The target is a DUF4348 domain-containing protein from Elizabethkingia.

Target sequence: MKFLNLLFIPFILAGCSQRDENSTYSEEFQKYTGSYKIISYMSDLAVDLNNDKILSNELVDEIYILKNNQTFLDIIQNKSQNNIKLISMFLPKTHITYEYPSSPEGAVQDFSRYGFLSELEFNPDTFHLMKNKYIENGTIDNVEYNKTVLIDKQIKIINSKQLQAFVVKEYFDFNTKSWKALNIKIIFEKMY

Starting binder: MREEVERLLEELDMTPEILLSLVEEGLIDRERLIVFMAGMVGPDKSEEDVDYDEVVEEIRELAQ

Structure prediction before any mutation:
């Protein structure tokens, strides 16, 4: 007799129909699992990150990839691995290139996502991260750099769809033509 | 590609078996794995430079 792979289908349906009241604390965390976009990226300093001569503290206006409906944070529960709770967080990474031909008229700044994955502890009003930093690697004009991003380990739960984080991250400010260490408040909003 | 995946595993503080499990269960999807790997393949590289199938195959090899 050959066994069929139908066990997956009945197991899924049986799992839904047999949900136990004694698992309510795991259900509370599950309200937050999913993918989140950045809706506010608020700096303590007004800067020009897109070379448009306009200074802003709200970096969503300066960093074009933040205006898209892209994922910058995920809250994950690994049910098959002792209900391990994970967070992945990405932040915009600066990529500066000079336009060809080697015109001194300006640098082109672009952004990509870069970040980390961490275990988290779930508390009544916060997620507590197991990491407080990561190293961002990149190049500027073929010169390698490594910049530390500092992360406040306490992620505040604002409501059922919004999370607040604080980071210290360097960005290249075209107004001063220098790298600035910015204290940034981030609001993440769950996408459906 | 092995060196880059080993660097990722070290950064994530994770065994290859656990990372493979997360990938195969869809808890770390294609987009997310590509973003993590973009940081490991080189400082001048981006998401477009990541060969997802090569990354997954290397994780599988390390998990054996």
């Amino acid at each position: 007799m050959k066994f069929l792979n139908l066990l997956f289908i009945p197991f899924i349906l049986a799992g839904c129909s047999q949900r136990d009241e004694n698992s309510t604390y795991s259900e509370e965390f599950q309200k937050y699992t999913g993918s989140y976009k950045i809706i506010s990226y608020m700096s303590d300093l007004a800067v020009d990150l897109n070379n448009d001569k306009i200074l802003s503290n709200e970096l969503v206006d300066e960093i074009y990839i933040l205006k898209n409906n892209q994922t910058f944070l995920d809250i994950i529960q690994n049910k098959s691995q002792n209900n391990i709770k994970l967070i992945s967080m990405f932040l915009p990474k600066t990529h500066i290139t000079y336009e060809y031909p080697s015109s001194p008229e300006g640098a082109v700044q672009d952004f990509s996502r870069y970040g980390f994955l961490s275990e988290l502890e779930f508390n009544p009003d916060t997620f507590h991260l197991m990491k407080n930093k990561y190293i961002e690697n990149g190049t500027i004009d073929n010169v390698e750099y490594n910049k530390t991003v500092l992360i406040d380990k306490q992620i505040k739960i604002i409501n059922s769809k919004q999370l607040q984080a604080f980071v210290v991250k360097e960005y290249f400010d075209f107004n001063t033509k220098s790298w600035k260490a910015l204290n940034i408040k981030i609001i993440f909003e769950k996408m459906y | 590609m092995r060196e880059e995946v080993e660097r990722l595993l070290e950064e994530l503080d994770m065994t290859p078996e656990i990372l493979l499990s997360l990938v195969e269960e869809g808890l770390i999807d294609r987009e997310r794995l590509i973003v993590f790997m973009a940081g490991m393949v080189g400082p001048d590289k981006s998401e477009e430079d990541v060969d997802y199938d090569e990354v997954v195959e290397e994780i599988r090899e390390l998990a054996q």

All structures and binding outcomes here are computed, not measured.

## Mutant 1

Leu27Arg with Gly39Ala is predicted to bind less tightly than the template, the best design so far and here the starting binder. In the template, loop residue Leu27 rests against the target's Ile76 and Asn78, while Gly39 in helix 3 only grazes the target. The mutant cannot be placed reliably. Putting a charge against Ile76 is a plausible cost, though alanine could contribute.

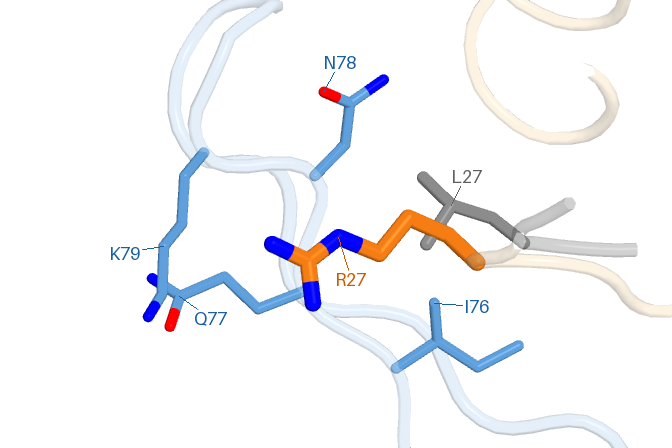
Leu27Arg beside target Ile76 and Asn78, with the old side chain gray, the new one orange and target residues blue. The close-ups each come from a single predicted structure, whose polar contacts are dashed; the description keeps to bonds found in a majority of the models.

## Mutant 2

Under Leu27Arg and Glu47Phe, predicted binding is worse. Phenylalanine cannot make the salt bridge from loop residue Glu47 to the target's Arg113. Again no dependable arrangement emerges, and suspicion falls on the shared arginine.

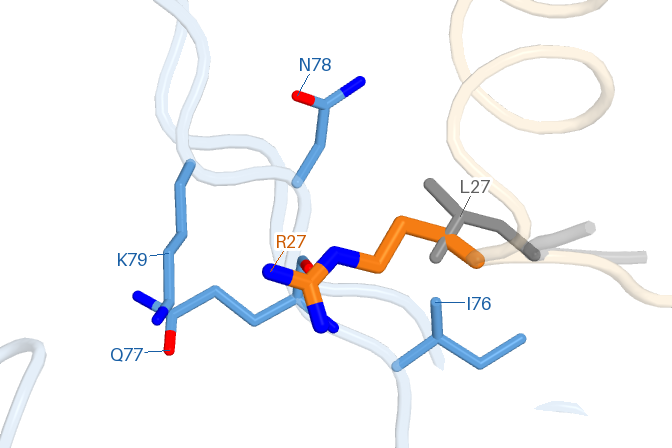
Leu27Arg with target residues Ile76 to Lys79.

## Mutant 3

With Arg32Leu, Pro43Gln and Glu47Trp, the modelled complex seems more loosely bound. Arg32, in helix 3, normally pairs with the target's Asp74 and lies against Phe90, while loop residue Pro43 meets target Gly138, Thr139 and Glu144. The binding mode is now uncertain, perhaps because the charges at both 32 and 47 are gone.

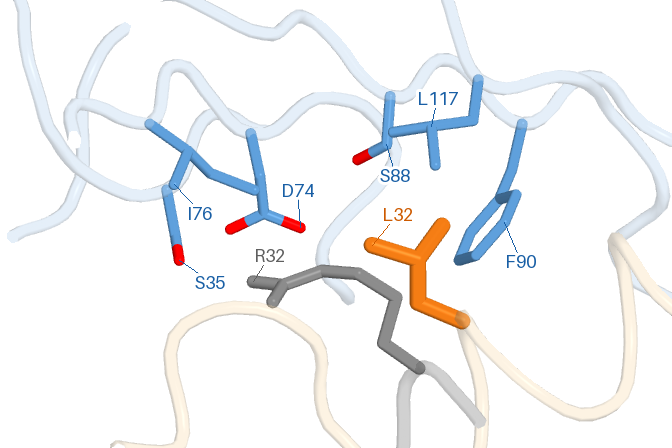
Arg32Leu near target Asp74 and Phe90.

## Mutant 4

The Ser21Gln, Leu27Gln, Pro43Met mutant is expected to bind about as tightly as the template, which stays. Gln21, in helix 2, hydrogen-bonds to the target's Gln81, which serine only brushed. Gln27 keeps target Asn78 but loses Ile76, and Met43 gives up proline's contacts. Gains and losses may cancel, but a neutral polar residue at 27 seems tolerable in this company.

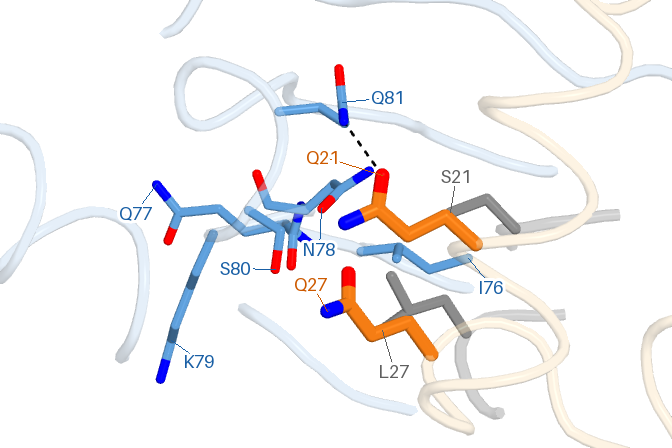
Leu27Gln and Ser21Gln along target residues Ile76 to Gln81.

## Mutant 5

Under Glu25Gln and Ile28Val, computed binding is essentially unaffected, and neither is kept. Gln25 preserves helix 2's hydrogen bond to the target's Ser80, suggesting that this bond needs no charge. Loop position 28 only skims target Leu117 with either side chain.

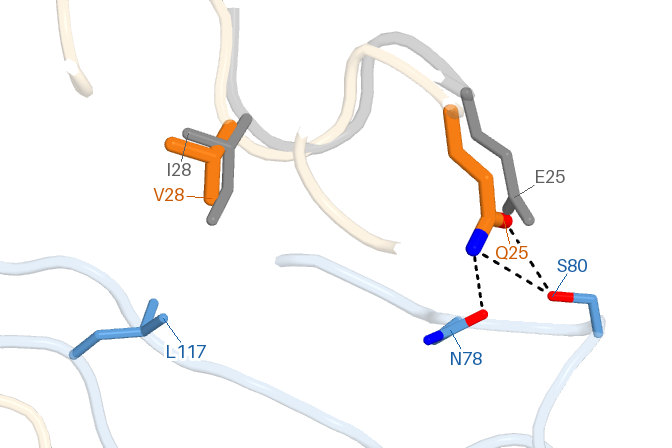
Glu25Gln and Ile28Val with target Asn78, Ser80 and Leu117.

## Mutant 6

With Leu12Phe, Glu31Asp and Val35Ile, the predicted complex seems far more tightly bound, and this becomes the template. In helix 1, Leu12 reached the target's Leu117, whereas Phe12 also covers Phe116. In helix 3, Asp31 retains the salt bridge to target Arg113, and the larger Ile35 still sits against Phe90 and Arg113.

Elsewhere, the binder's Ser21 gains hydrogen bonds to target Asn78 and Ser80, while Glu47 loses its salt bridge, which therefore looks dispensable. Fuller hydrophobic packing is a reasonable explanation, but the three substitutions share the credit.

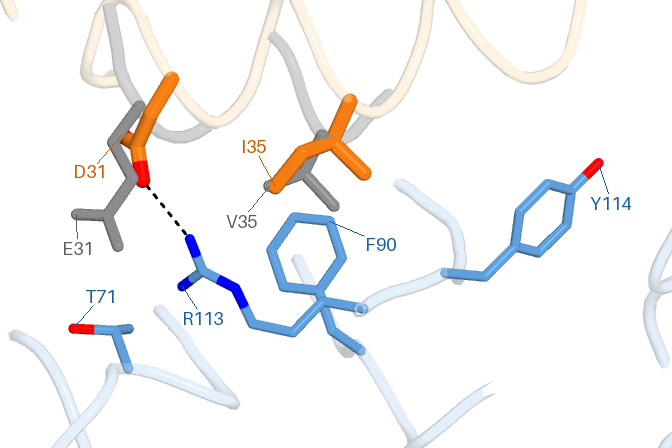
Val35Ile and Glu31Asp near target Phe90, Arg113 and Tyr114.

## Mutant 7

The Met40Gln, Ser46Thr mutant is predicted to bind more tightly than the template, and it takes over. Neither position 40 in helix 3 nor loop position 46 touches the target consistently, before or after, so the contacts do not explain the gain.

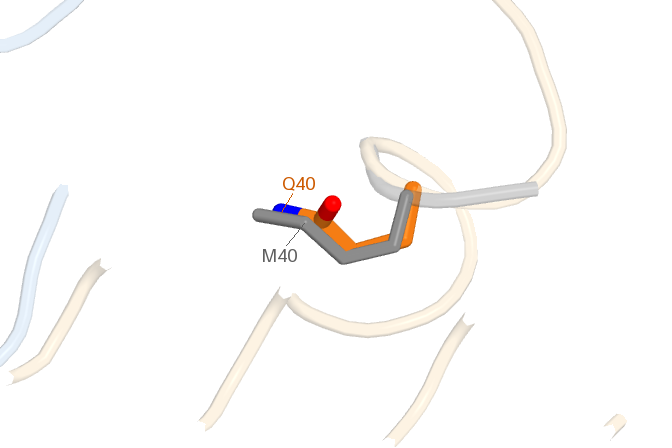
Met40Gln, with no target residue close enough to draw.

## Mutant 8

Under Phe12Met and Leu27Tyr, predicted binding is much worse. Met12 holds the target's Leu117 but loses Phe116. Tyr27 keeps leucine's partners and adds a hydrogen bond to the backbone of target Gln77. That bond may be poor compensation for losing the ring at 12, or tyrosine may carry a cost of its own.

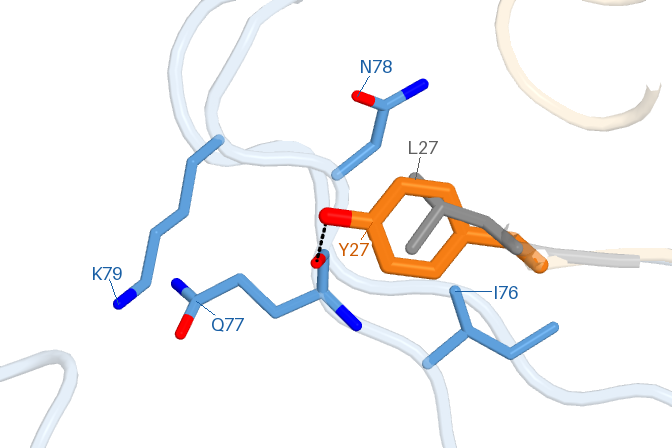
Leu27Tyr alongside target Ile76, Gln77 and Asn78.

## Mutant 9

With Phe12Leu and Leu27Arg, the modelled complex seems far more loosely bound, and its geometry is unreliable. The binder gives up the ring that reached the target's Phe116 and again brings a charge to the site beside Ile76. Both could plausibly hurt.

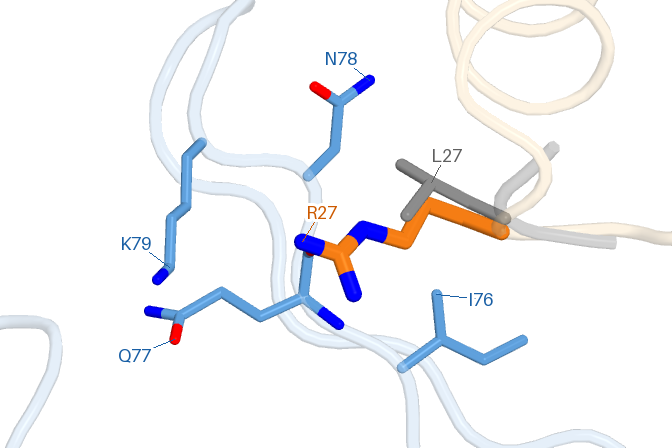
Leu27Arg near target Ile76, Gln77 and Asn78.

## Mutant 10

The Met14Leu, Val41Met mutant is expected to bind more tightly than the template, and both substitutions are carried forward. Loop residue 14 lies against the target's Leu117 either way, while position 41 in helix 3 has no lasting contact. The binder's Ile35 now also reaches target Tyr114. Branched, less flexible leucine may seat the hydrophobic face better, though the contacts say little.

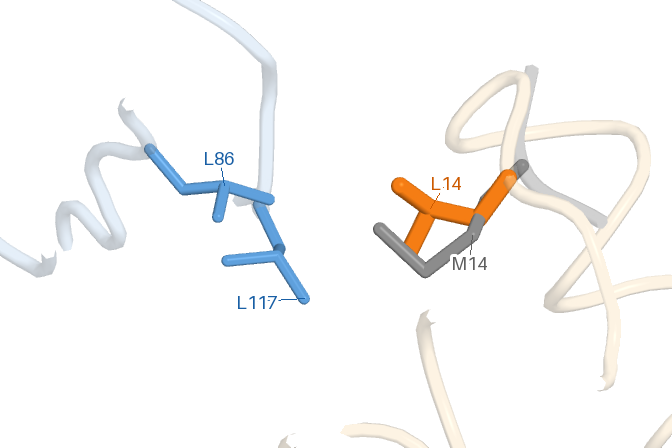
Met14Leu beside target Leu86 and Leu117.

## Mutant 11

Under Glu11Gly, Phe12Met and Phe36Pro, computed binding is far worse. Gly11 keeps the hydrogen bond to the target's Lys131, which runs through the backbone, but Met12 again loses Phe116. Phe36 spanned target Phe90, Phe116 and Leu117, whereas proline merely grazes Tyr114. Removing both rings probably strips the hydrophobic patch of its cover, and proline may also distort helix 3.

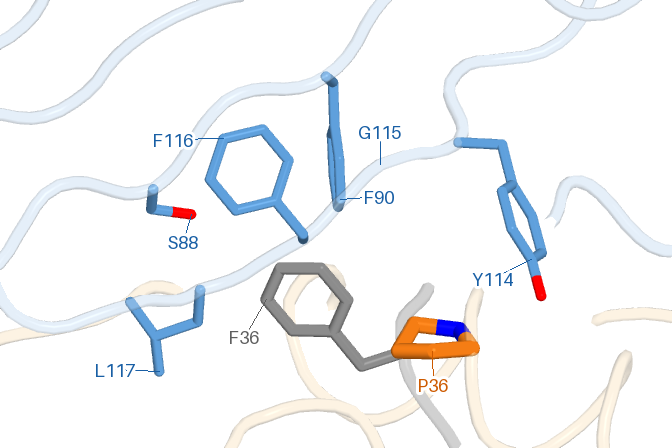
Phe36Pro near target Phe90, Tyr114, Phe116 and Leu117.

## Mutant 12

With Leu22Phe, Ile35Ser and Asp44Glu, the predicted complex seems much more loosely bound. In helix 2, Phe22 adds the target's Ile76 and Ile84 to leucine's partners, Asn78 and Leu86. Small, polar Ser35 keeps target Phe90 but loses Arg113 and Tyr114, while loop position 44 stays marginal.

The binder's Ile18 also leaves target Gln81, and Ser21 loses its bond to Ser80. The cause could be a gap at 35, a bulky ring nudging helix 2, or both.

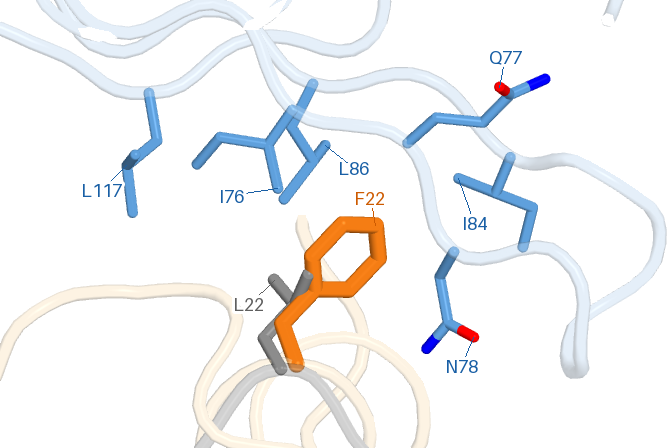
Leu22Phe among target Ile76, Asn78, Ile84 and Leu86.

## Mutant 13

The Glu25Tyr, Arg32Glu mutant is predicted to bind far less tightly than the template. Arg32 there bridges to the target's Asp74 and hydrogen-bonds to target Ser35 and Thr71. Glu32 keeps only the packing on Phe90 and brings a negative charge close to Asp74. Tyr25 drops the bond to target Ser80, and the binder's Asp31 loses its salt bridge too. Repulsion is the likeliest cause, although it is not isolated.

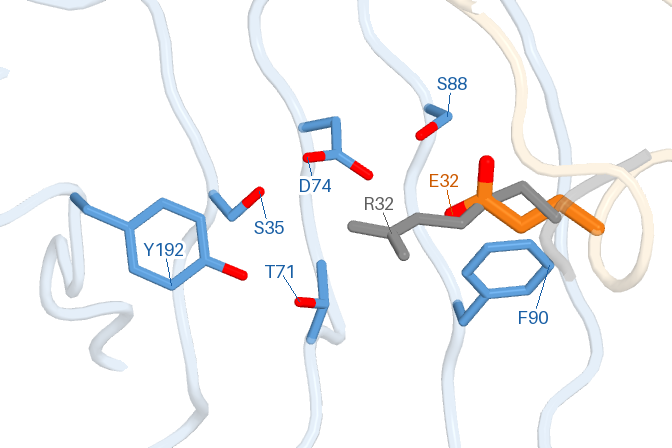
Arg32Glu near target Ser35, Thr71, Asp74 and Phe90.

## Mutant 14

Under Phe12Glu, Glu17Tyr and Ile18Thr, predicted binding is much worse, and no trustworthy placement is found. In the template's helix 2, Ile18 leans on the target's Gln81, which Glu17 hardly reaches. Threonine offers less packing surface, but the larger penalty is probably a carboxylate replacing the ring against target Phe116 and Leu117.

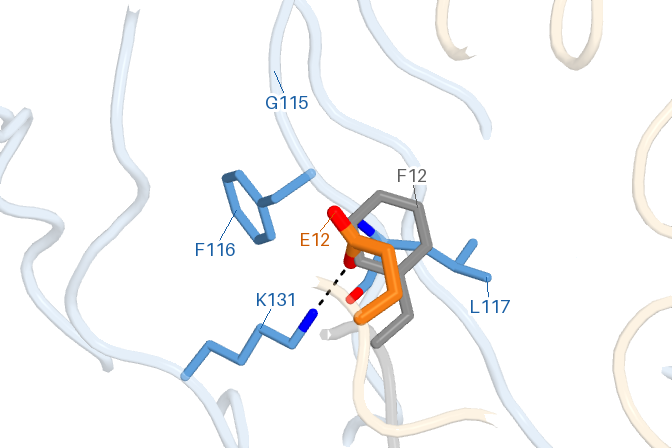
Phe12Glu beside target Phe116, Leu117 and Lys131.

## Mutant 15

With Phe12Trp, Glu17Asn and Leu27Tyr, the modelled complex seems far more loosely bound. Despite its size, Trp12 touches the target's Leu117 without Phe116. Asn17 remains peripheral, and Tyr27 again bonds to the backbone of target Gln77. The binder's Phe36 loses Leu117 and Asp31 loses its salt bridge, hinting that the bulkier rings unsettle helix 3. Aromatic character alone may not suffice at 12.

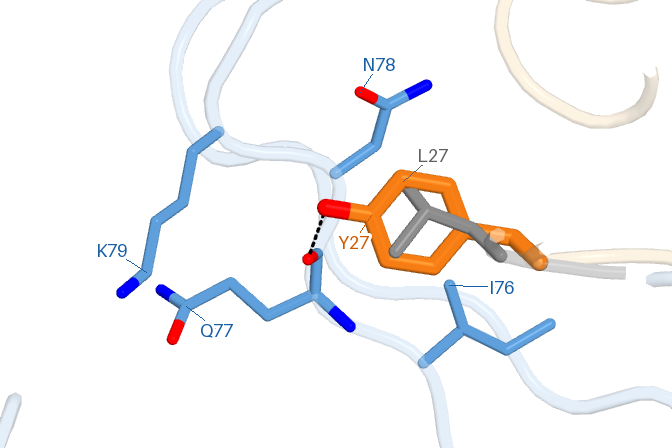
Leu27Tyr next to target residues Ile76 to Lys79.

## Mutant 16

The Glu25Asp, Leu27Arg mutant is expected to bind much less tightly than the template. Aspartate may be too short to reach the target's Ser80, but the complex is too uncertain to tell. Every mutant with arginine in place of the leucine against target Ile76 shares this uncertainty, which implicates Arg27 even though it never appears alone.

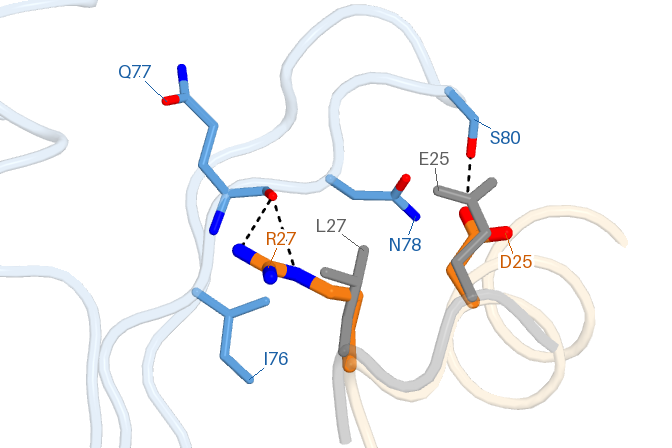
Leu27Arg and Glu25Asp near target Ile76, Asn78 and Ser80.

## The resulting binder

The best design is mutant 10, carrying Leu12Phe, Met14Leu, Glu31Asp, Val35Ile, Met40Gln, Val41Met and Ser46Thr. Its interface is confidently modelled, and its predicted binding is far better than the starting binder's.

Final sequence: MREEVERLLEEFDLTPEILLSLVEEGLIDRDRLIIFMAGQMGPDKTEEDVDYDEVVEEIRELAQ

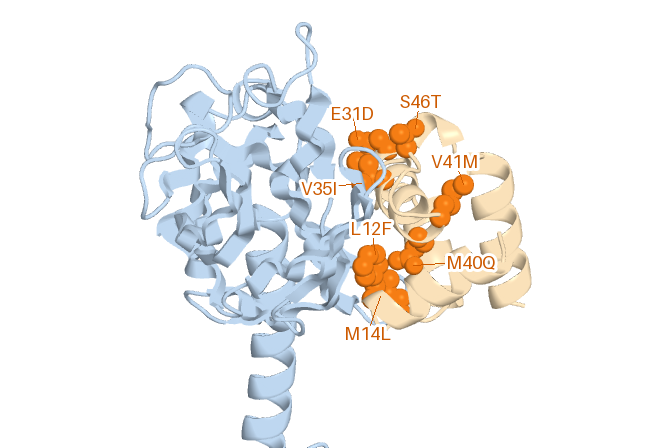
The whole final complex, with the target pale blue, the binder pale orange and side chains that differ from the start as orange spheres.

## What the target wants

The predictions favor close hydrophobic cover for the target's Phe90, Phe116 and Leu117, supplied by the binder's Phe12, Leu14, Ile35 and Phe36. Phenylalanine is the only residue tried at 12 that is seen to reach both Phe116 and Leu117. Leucines at binder positions 22 and 27 suit the neighboring strand surface around Ile76, Asn78 and Leu86.

Around this core, they favor complementary charges, with binder Arg32 facing target Asp74 and binder Asp31 facing target Arg113. The binder's Ser21 and either glutamate or glutamine at 25 supply hydrogen bonds to target Ser80.

They disfavor arginine at binder position 27, acids at 12 or 32, serine at 35 and proline at 36. Larger rings at 22 and 27 add contacts, yet appear only in mutants with weaker predicted binding. Because every substitution comes in combination, these preferences for individual residues remain inferences.